# Fitting a small helical binder to a ribbon-helix-helix protein

How does a binder cover a greasy patch that is ringed with charge? On this target, a ribbon-helix-helix domain-containing protein from Pseudomonadota, leucine, valine and phenylalanine side chains lie among glutamates, arginines and histidines. Burying the nonpolar groups is generally favorable, but their polar neighbors need partners if they are to give up water.

Target sequence: MRLEPELWDALLEICEREGQDMSALVRRVEAEGHVGGRTSAVRVFVLDYFRIAATEDGHAAVGHGAPPRLRAAIQTRSAA

Starting binder, 78 residues: PSREEMVRETKRKLRRALREIRALRRATKDRRKRSIIEDAEQYTRVILAIAPNDLPVAMALLPPVLETVRNAKKLAAR

Predicted starting complex, target first:
Amino acid sequence: MRLEPELWDALLEICEREGQDMSALVRRVEAEGHVGGRTSAVRVFVLDYFRIAATEDGHAAVGHGAPPRLRAAIQTRSAA
Amino acid sequence: PSREEMVRETKRKLRRALREIRALRRATKDRRKRSIIEDAEQYTRVILAIAPNDLPVAMALLPPVLETVRNAKKLAAR
Repeated sequence: MRLEPELWDALLEICEREGQDMSALVRRVEAEGHVGGRTSAVRVFVLDYFRIAATEDGHAAVGHGAPPRLRAAIQTRSAA
Repeated sequence: PSREEMVRETKRKLRRALREIRALRRATKDRRKRSIIEDAEQYTRVILAIAPNDLPVAMALLPPVLETVRNAKKLAAR
């Protein structure tokens, strides 16, 4: 898989903050599927993570050991 | 305007946004606020890196980047 260095650095940061193995996280993101293939799925995941983390409410919510997309889905179900 | 001109203009706007966020980060001493601004910096950095490879995505994400800069300014001022 080929990523821009900046995306690679950002993905590593997510893994450290979430306490996740890089290979496991990438496989999970890829399994969710995306129109643009593996590289696009990883880019969308990284972008979503930091978009959410760059807000006061979102920053408080990240870092709980799950991808932001999955965590957001869990939070929505719980808030019902 | 040509595709190359649009790439240059989009990158120019993203680089300006990144400079503003970096200045806010350096000026912000509160750890919590600074951490949020650092995440805004990463968002902008990643989009800037994508721009040469996926211009439509980078252009579509420019308004959200500008909103992120505005929010970072408000946070730093409080």

The binder lays its second helix across the site, with Ile36 near the target's His59, Tyr43 in the middle and Asn53 by the target's Glu4. Each trial modifies the running best, initially this starting design. All structures and outcomes here are computed predictions, not measurements.

## 1. Positions 39 and 43

The first variant has phenylalanine in place of Asp39 and arginine in place of Tyr43. It is predicted to be a far weaker binder than the starting design. Asp39 had paired with the target's Arg17 and hydrogen-bonded to its His59, while Tyr43 lay against target residues Leu47, Phe50 and Arg51. The variant cannot be placed reliably. Putting a positive charge on that largely greasy patch may be costly, though either substitution could be responsible.

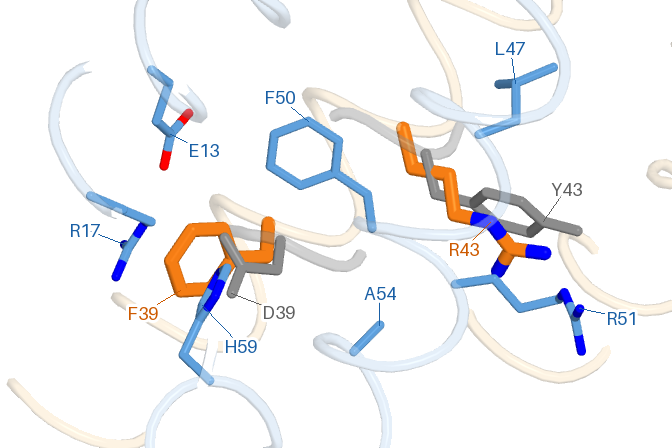
Phenylalanine for Asp39 and arginine for Tyr43, with old side chains gray, new ones orange, and target residues, including Arg17, Leu47 and Phe50, blue. The close-ups each come from a single predicted structure, whose polar contacts are dashed; some don't hold up in repeat predictions, and the text doesn't count them.

## 2. Positions 40, 43, 45 and 50

Serine replaces Ala40, methionine replaces Arg45, and glycines replace Tyr43 and Ile50. Computationally, this binder compares very unfavorably with the running best, and its placement is uncertain. The glycines remove side chains that covered the target's Leu7, Leu47 and Phe50, and may also loosen the helix, but the four effects cannot be separated.

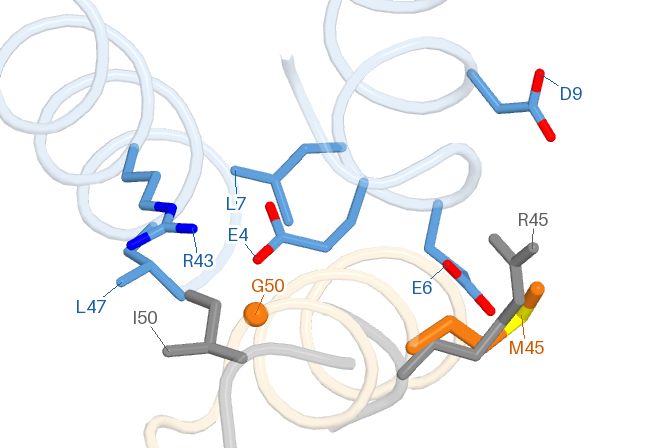
Glycine for Ile50 and methionine for Arg45, overlaid on the earlier design's pose near target Glu6, Leu7 and Leu47.

## 3. Positions 53 and 78

Introducing aspartate in place of Asn53 and tyrosine in place of Arg78 decreases predicted affinity. A hydrogen bond to the target's Glu4 gives way to two neighboring negative charges, and the binder's last residue loses its salt bridge to the target's Glu56. Either could contribute.

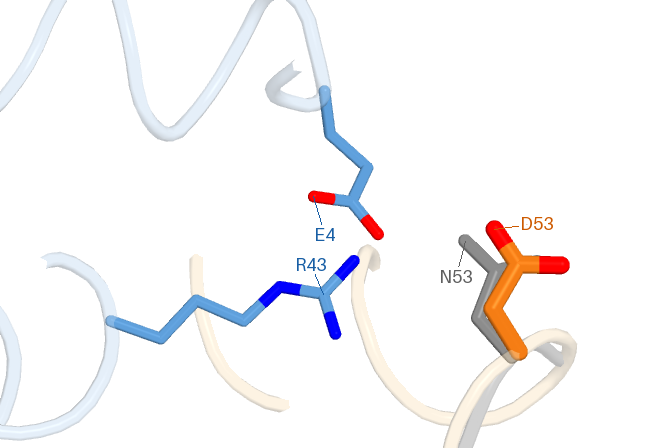
Aspartate for Asn53, beside target Glu4 and Arg43.

## 4. Positions 35 and 42

With tyrosine in place of Ser35 and phenylalanine in place of Gln42, the variant is modelled as much the weaker binder. The old residues hydrogen-bonded to the target's His59 and Glu13, respectively. Tyrosine only grazes that histidine, and phenylalanine rests against the glutamate with no donor to offer. Extra bulk seems a poor trade for these polar contacts.

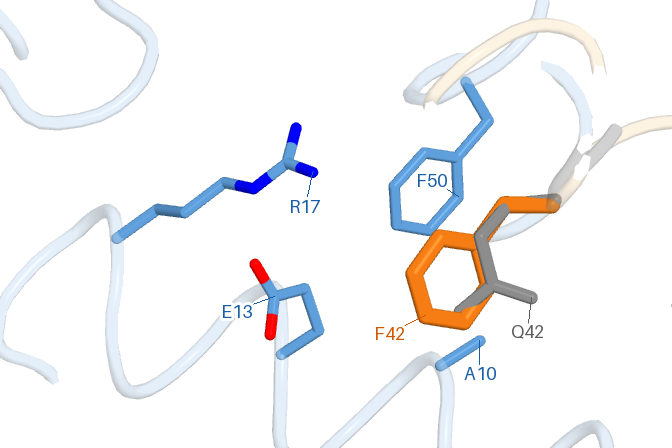
Phenylalanine for Gln42, among target Ala10, Glu13 and Phe50.

## 5. Position 35

With alanine in place of Ser35, computed binding compares unfavorably with the running best. Alanine is serine without the hydroxyl, so the hydrogen bond to the target's His59 disappears, leaving only a glancing contact. Since alanine generally suits a helix, the lost bond is the likely cause.

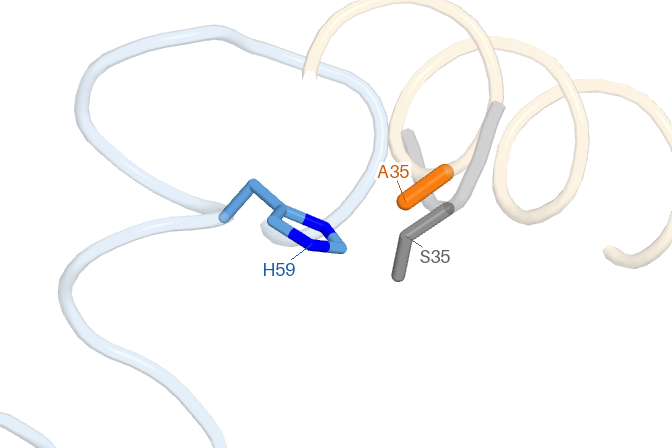
Alanine for Ser35, facing target His59.

## 6. Positions 32 and 53

Putting asparagine in place of Arg32 and tyrosine in place of Asn53 lowers the expected affinity. Binder position 32 makes little contact before or after. Tyrosine leans on the target's Glu4 where asparagine made a hydrogen bond, and the binder's Arg45 leaves the target's Glu6. A looser hold at that end may explain the drop.

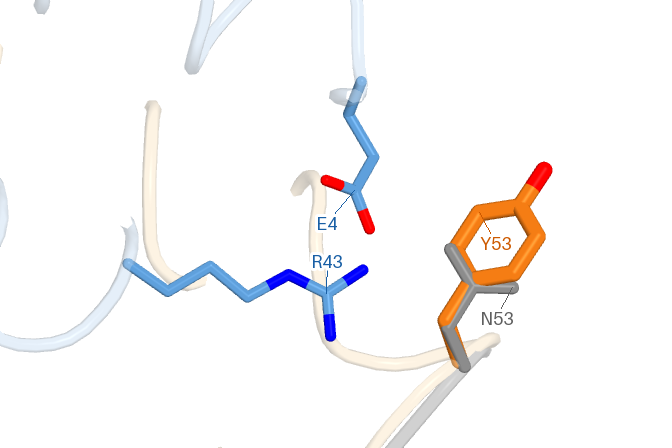
Tyrosine for Asn53, near target Glu4 and Arg43.

## 7. Position 49

A variant with arginine in place of Ala49 is predicted to bind far more weakly. Alanine sat against the target's Glu4 and Glu6. Arginine gains a salt bridge to Glu6 but gives up Glu4, and the binder's Arg45 loses its own contact with Glu6. The long side chain may fit poorly here despite its complementary charge.

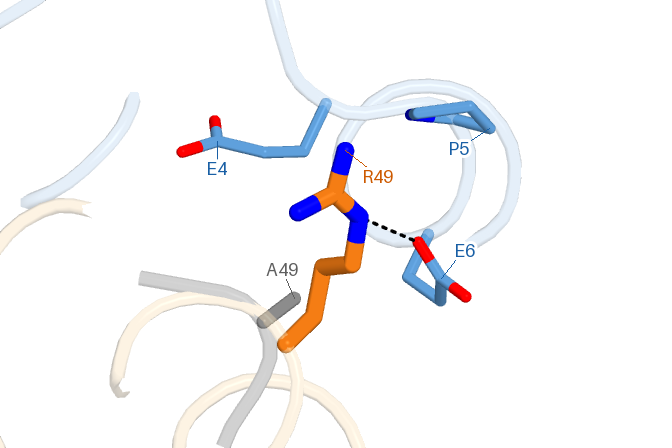
Arginine for Ala49, beside target Glu4, Pro5 and Glu6.

## 8. Position 50

Computationally, the binder carrying glutamine in place of Ile50 binds far less favorably than the running best. Isoleucine nestled among the target's Leu7, Arg43 and Leu47, and with glutamine no dependable complex emerges. This spot probably needs hydrocarbon, because an amide between leucines sheds water without finding hydrogen-bond partners.

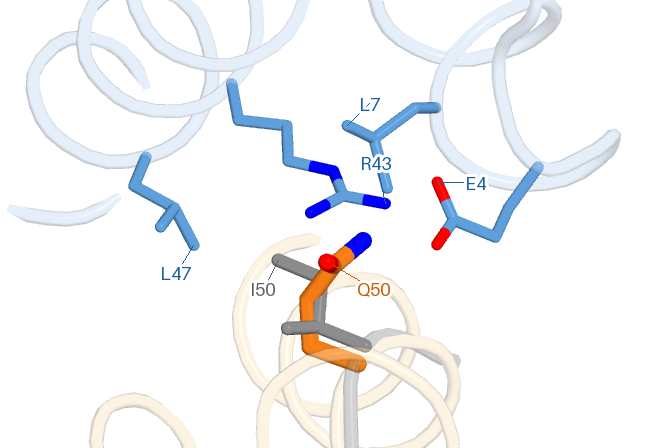
Glutamine for Ile50, overlaid on the earlier design's pose among target Leu7, Arg43 and Leu47.

## 9. Positions 42 and 61

Introducing asparagine in place of Gln42 and alanine in place of Leu61, on the third helix, increases predicted affinity. Asparagine stays against the target's Phe50 but lets go of its Ala10 and Glu13, and alanine drops a faint contact with its Leu47.

The gains appear elsewhere: the binder's Asp54 hydrogen-bonds to target Ser40 and meets target Arg43, while the binder's Val57 reaches target Val44. Smaller side chains may let this region settle closer, though neither substitution can take sole credit. Both carry forward in the new running best.

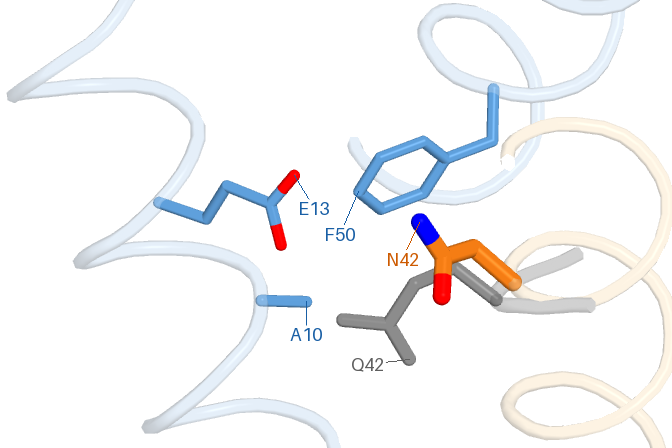
Asparagine for Gln42, near target Ala10, Glu13 and Phe50.

## 10. Position 35

Alanine in place of Ser35, now built on the new running best, again gives a weaker predicted binder. The hydrogen bond to the target's His59 fades to a light touch. Seeing this in two backgrounds strengthens the case for the hydroxyl.

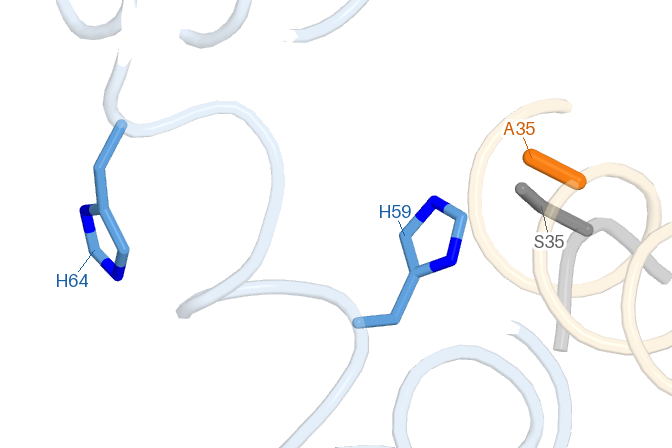
Alanine for Ser35, with target His59 and His64.

## 11. Position 39

With asparagine in place of Asp39, modelled binding is much less favorable. Aspartate sat near the like charge of target Glu13, but had a salt bridge to target Arg17 and a hydrogen bond to target His59. Asparagine instead hydrogen-bonds to the target's Arg17 and Ala53 backbone and touches its Phe50, while the binder's Ile36 slips off target Thr55. The new contacts apparently fail to repay those lost.

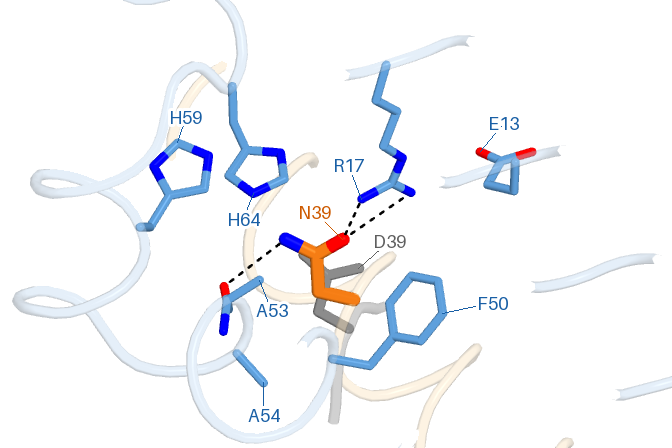
Asparagine for Asp39, among target Glu13, Arg17, Ala53 and His59.

## 12. Positions 36 and 78

Placing arginine at Ile36 and tyrosine at Arg78 sharply decreases computed affinity. Isoleucine covered the target's Ala54, Thr55, Glu56 and His59, and arginine keeps only the last two. That glutamate also loses salt bridges from the binder's Arg32 and Arg78 and contact with its Leu75. Renewed contact between binder Ala49 and target Glu4 seems small compensation.

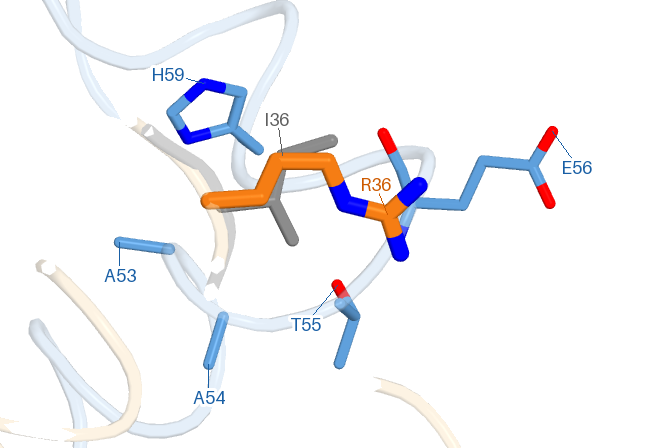
Arginine for Ile36, near target Ala54, Thr55, Glu56 and His59.

## 13. Position 78

The variant with threonine in place of Arg78 is predicted to be about as strong as the running best. The salt bridge to the target's Glu56 goes and nothing steady replaces it, suggesting that this pairing at the chain's tip is worth little. That points toward position 36 as the main trouble in trial 12. The running best keeps Arg78.

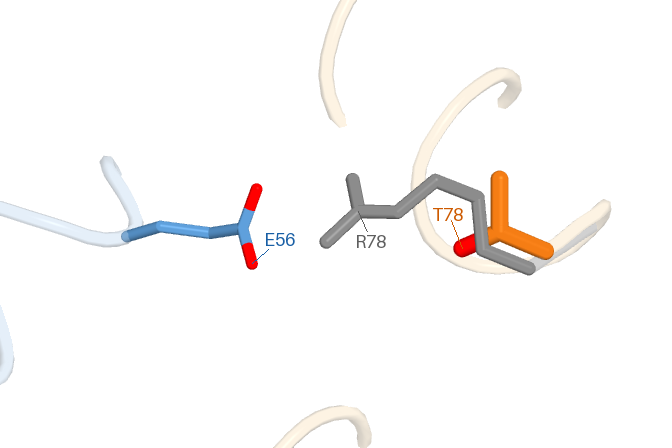
Threonine for Arg78, near target Glu56.

## 14. Position 42

Computationally, the binder with glutamine back in place of Asn42 binds comparably to the running best, which stays unchanged. The longer amide regains its hydrogen bond to the target's Glu13 and still touches its Phe50. Since either amide serves, the gain in trial 9 probably came from replacing the binder's Leu61.

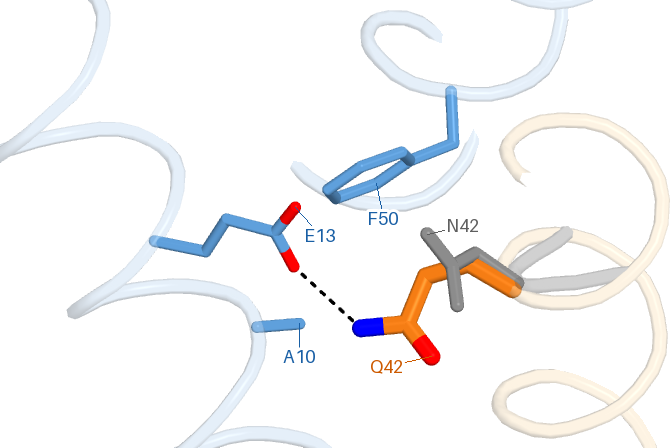
Glutamine for Asn42, beside target Ala10, Glu13 and Phe50.

## 15. Position 36

Introducing leucine in place of Ile36 greatly decreases predicted affinity. The two isomers touch the same target residues, although the binder's Arg32 loses its salt bridge to target Glu56. The contacts hardly explain so large a drop; isoleucine's exact shape may matter.

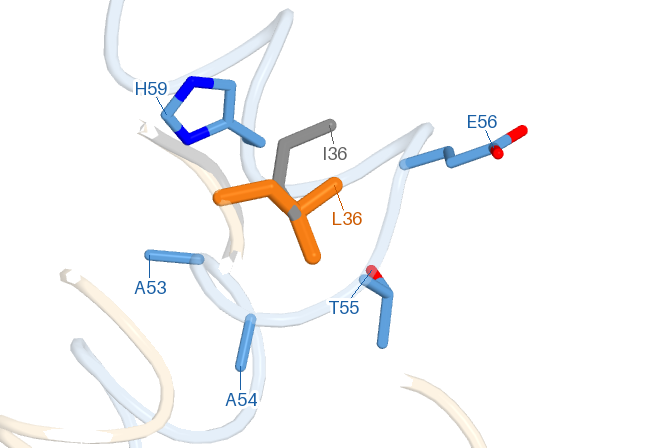
Leucine for Ile36, against target Ala54, Thr55, Glu56 and His59.

## 16. Positions 36, 42, 49 and 78

Here valine replaces Ile36, histidine replaces Asn42, tyrosine replaces Ala49 and methionine replaces Arg78. The result is modelled as a far weaker binder. Valine and tyrosine keep their predecessors' partners, and histidine adds a hydrogen bond to target Glu13, but target Glu56 loses its salt bridges to binder positions 32 and 78. Earlier trials make positions 36 and 49 the likelier culprits, though neither is isolated here.

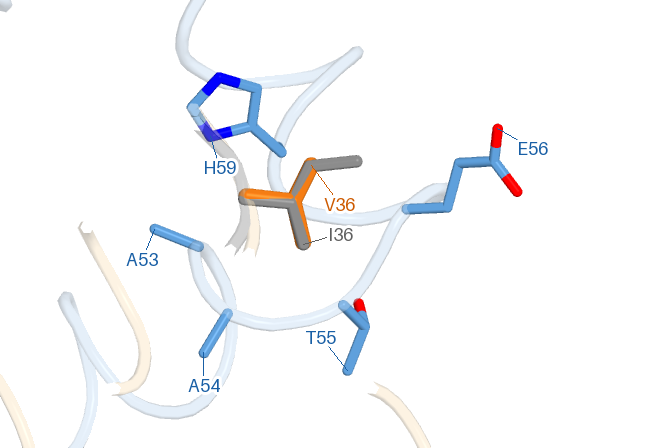
Valine for Ile36, beside target Ala54, Thr55, Glu56 and His59.

## 17. Position 64

With leucine in place of Pro64, computed binding compares unfavorably with the running best. Either residue merely brushes the target's Arg51, yet the binder's Asp54 and Val57 lose their holds on target Ser40 and Val44. Proline constrains the backbone, so replacing it may reposition the third helix and the loop before it.

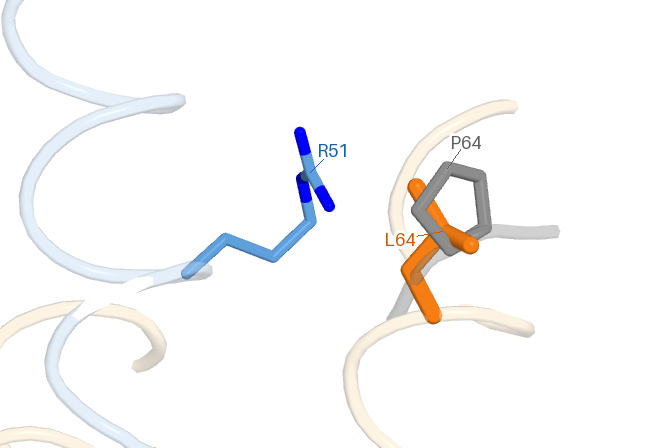
Leucine for Pro64, near target Arg51.

## 18. Positions 39, 42, 51 and 61

Introducing histidines in place of Asp39 and Ala61, glutamine in place of Asn42 and valine in place of Ala51 increases predicted affinity. His39 gives up aspartate's bonds to the target's Arg17 and His59, but lies against its Phe50, hydrogen-bonds to its His64 and removes a negative charge near its Glu13. The binder's His61 reaches target Leu47, Gln42 bonds to target Glu13, and Val51 makes no lasting contact.

New salt bridges join binder Glu38 to target Arg17 and binder Arg45 to target Asp9, while some contacts lapse, including those of binder Ile50 with target Leu7 and binder Asp54 with target Ser40. The histidines are plausible contributors, but the credit cannot be divided. All four substitutions enter the running best.

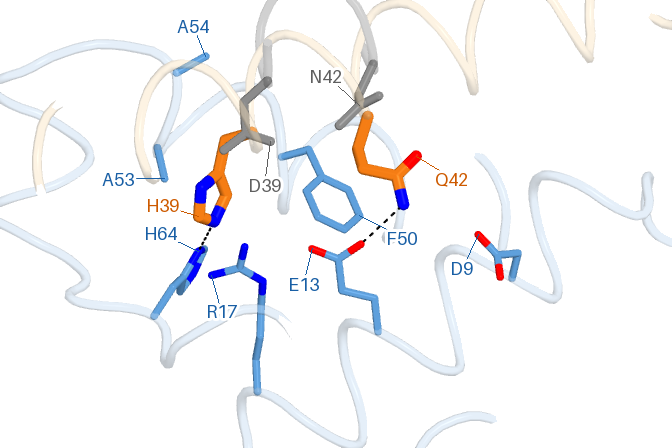
Histidine for Asp39 and glutamine for Asn42, among target Glu13, Arg17, Phe50 and His64.

## 19. Position 47

The variant with alanine in place of Ile47 is predicted to be the stronger binder. Alanine only skims the target's Leu47, which isoleucine pressed against. However, the binder's Ile50 regains target Leu7, and its Asp54 regains target Ser40 and Arg43. Binder Glu38 and Ala49 lose target Arg17 and Glu4, respectively. Trimming one side chain seems to let others seat better, and the substitution is kept.

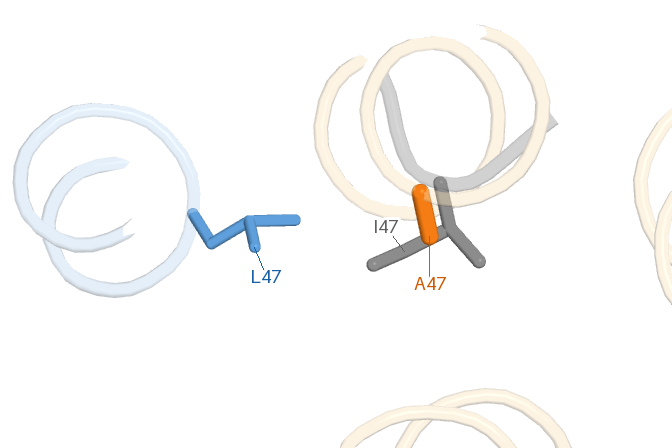
Alanine for the binder's Ile47, facing target Leu47.

## What this target wants from a binder

The design from trial 19 is the overall best, with a confidently modelled interface and far better predicted binding than the start. It differs by His39, Ala47, Val51 and His61.

Final binder: PSREEMVRETKRKLRRALREIRALRRATKDRRKRSIIEHAEQYTRVALAIVPNDLPVAMAHLPPVLETVRNAKKLAAR

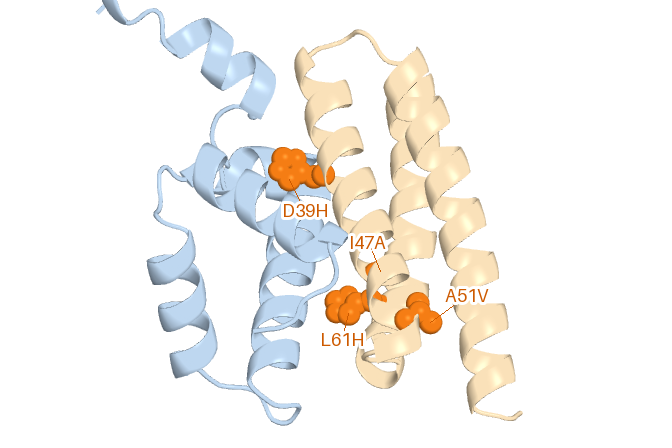
The final complex, with the target pale blue, the binder pale orange and side chains that differ from the start as orange spheres.

The predictions favor a nonpolar core in which the binder's Tyr43, Val46 and Ile50 cover the target's Leu7, Leu47 and Phe50. Of these, only Ile50 is tested alone, and it does not tolerate glutamine. Near the target's Ala54 and His59, they favor isoleucine at binder position 36, where even leucine fares badly.

Around that core, they favor well-placed polar groups on the binder: Ser35 for target His59, probably a neutral Asn53 for target Glu4, and either amide at position 42. Position 39 carries histidine in the best design, and aspartate does much better there than asparagine. Alanine is preferred over the larger residues tried at binder positions 47 and 49, and proline over leucine at 64.

The predictions argue against stripping or charging the core, swapping hydrogen-bonding residues at binder positions 35 and 53 for large aromatics, and placing an acid beside the target's Glu4. They also discourage judging a design by its salt bridges: adding one at binder position 49 accompanies a large loss, while removing one at 78 changes little.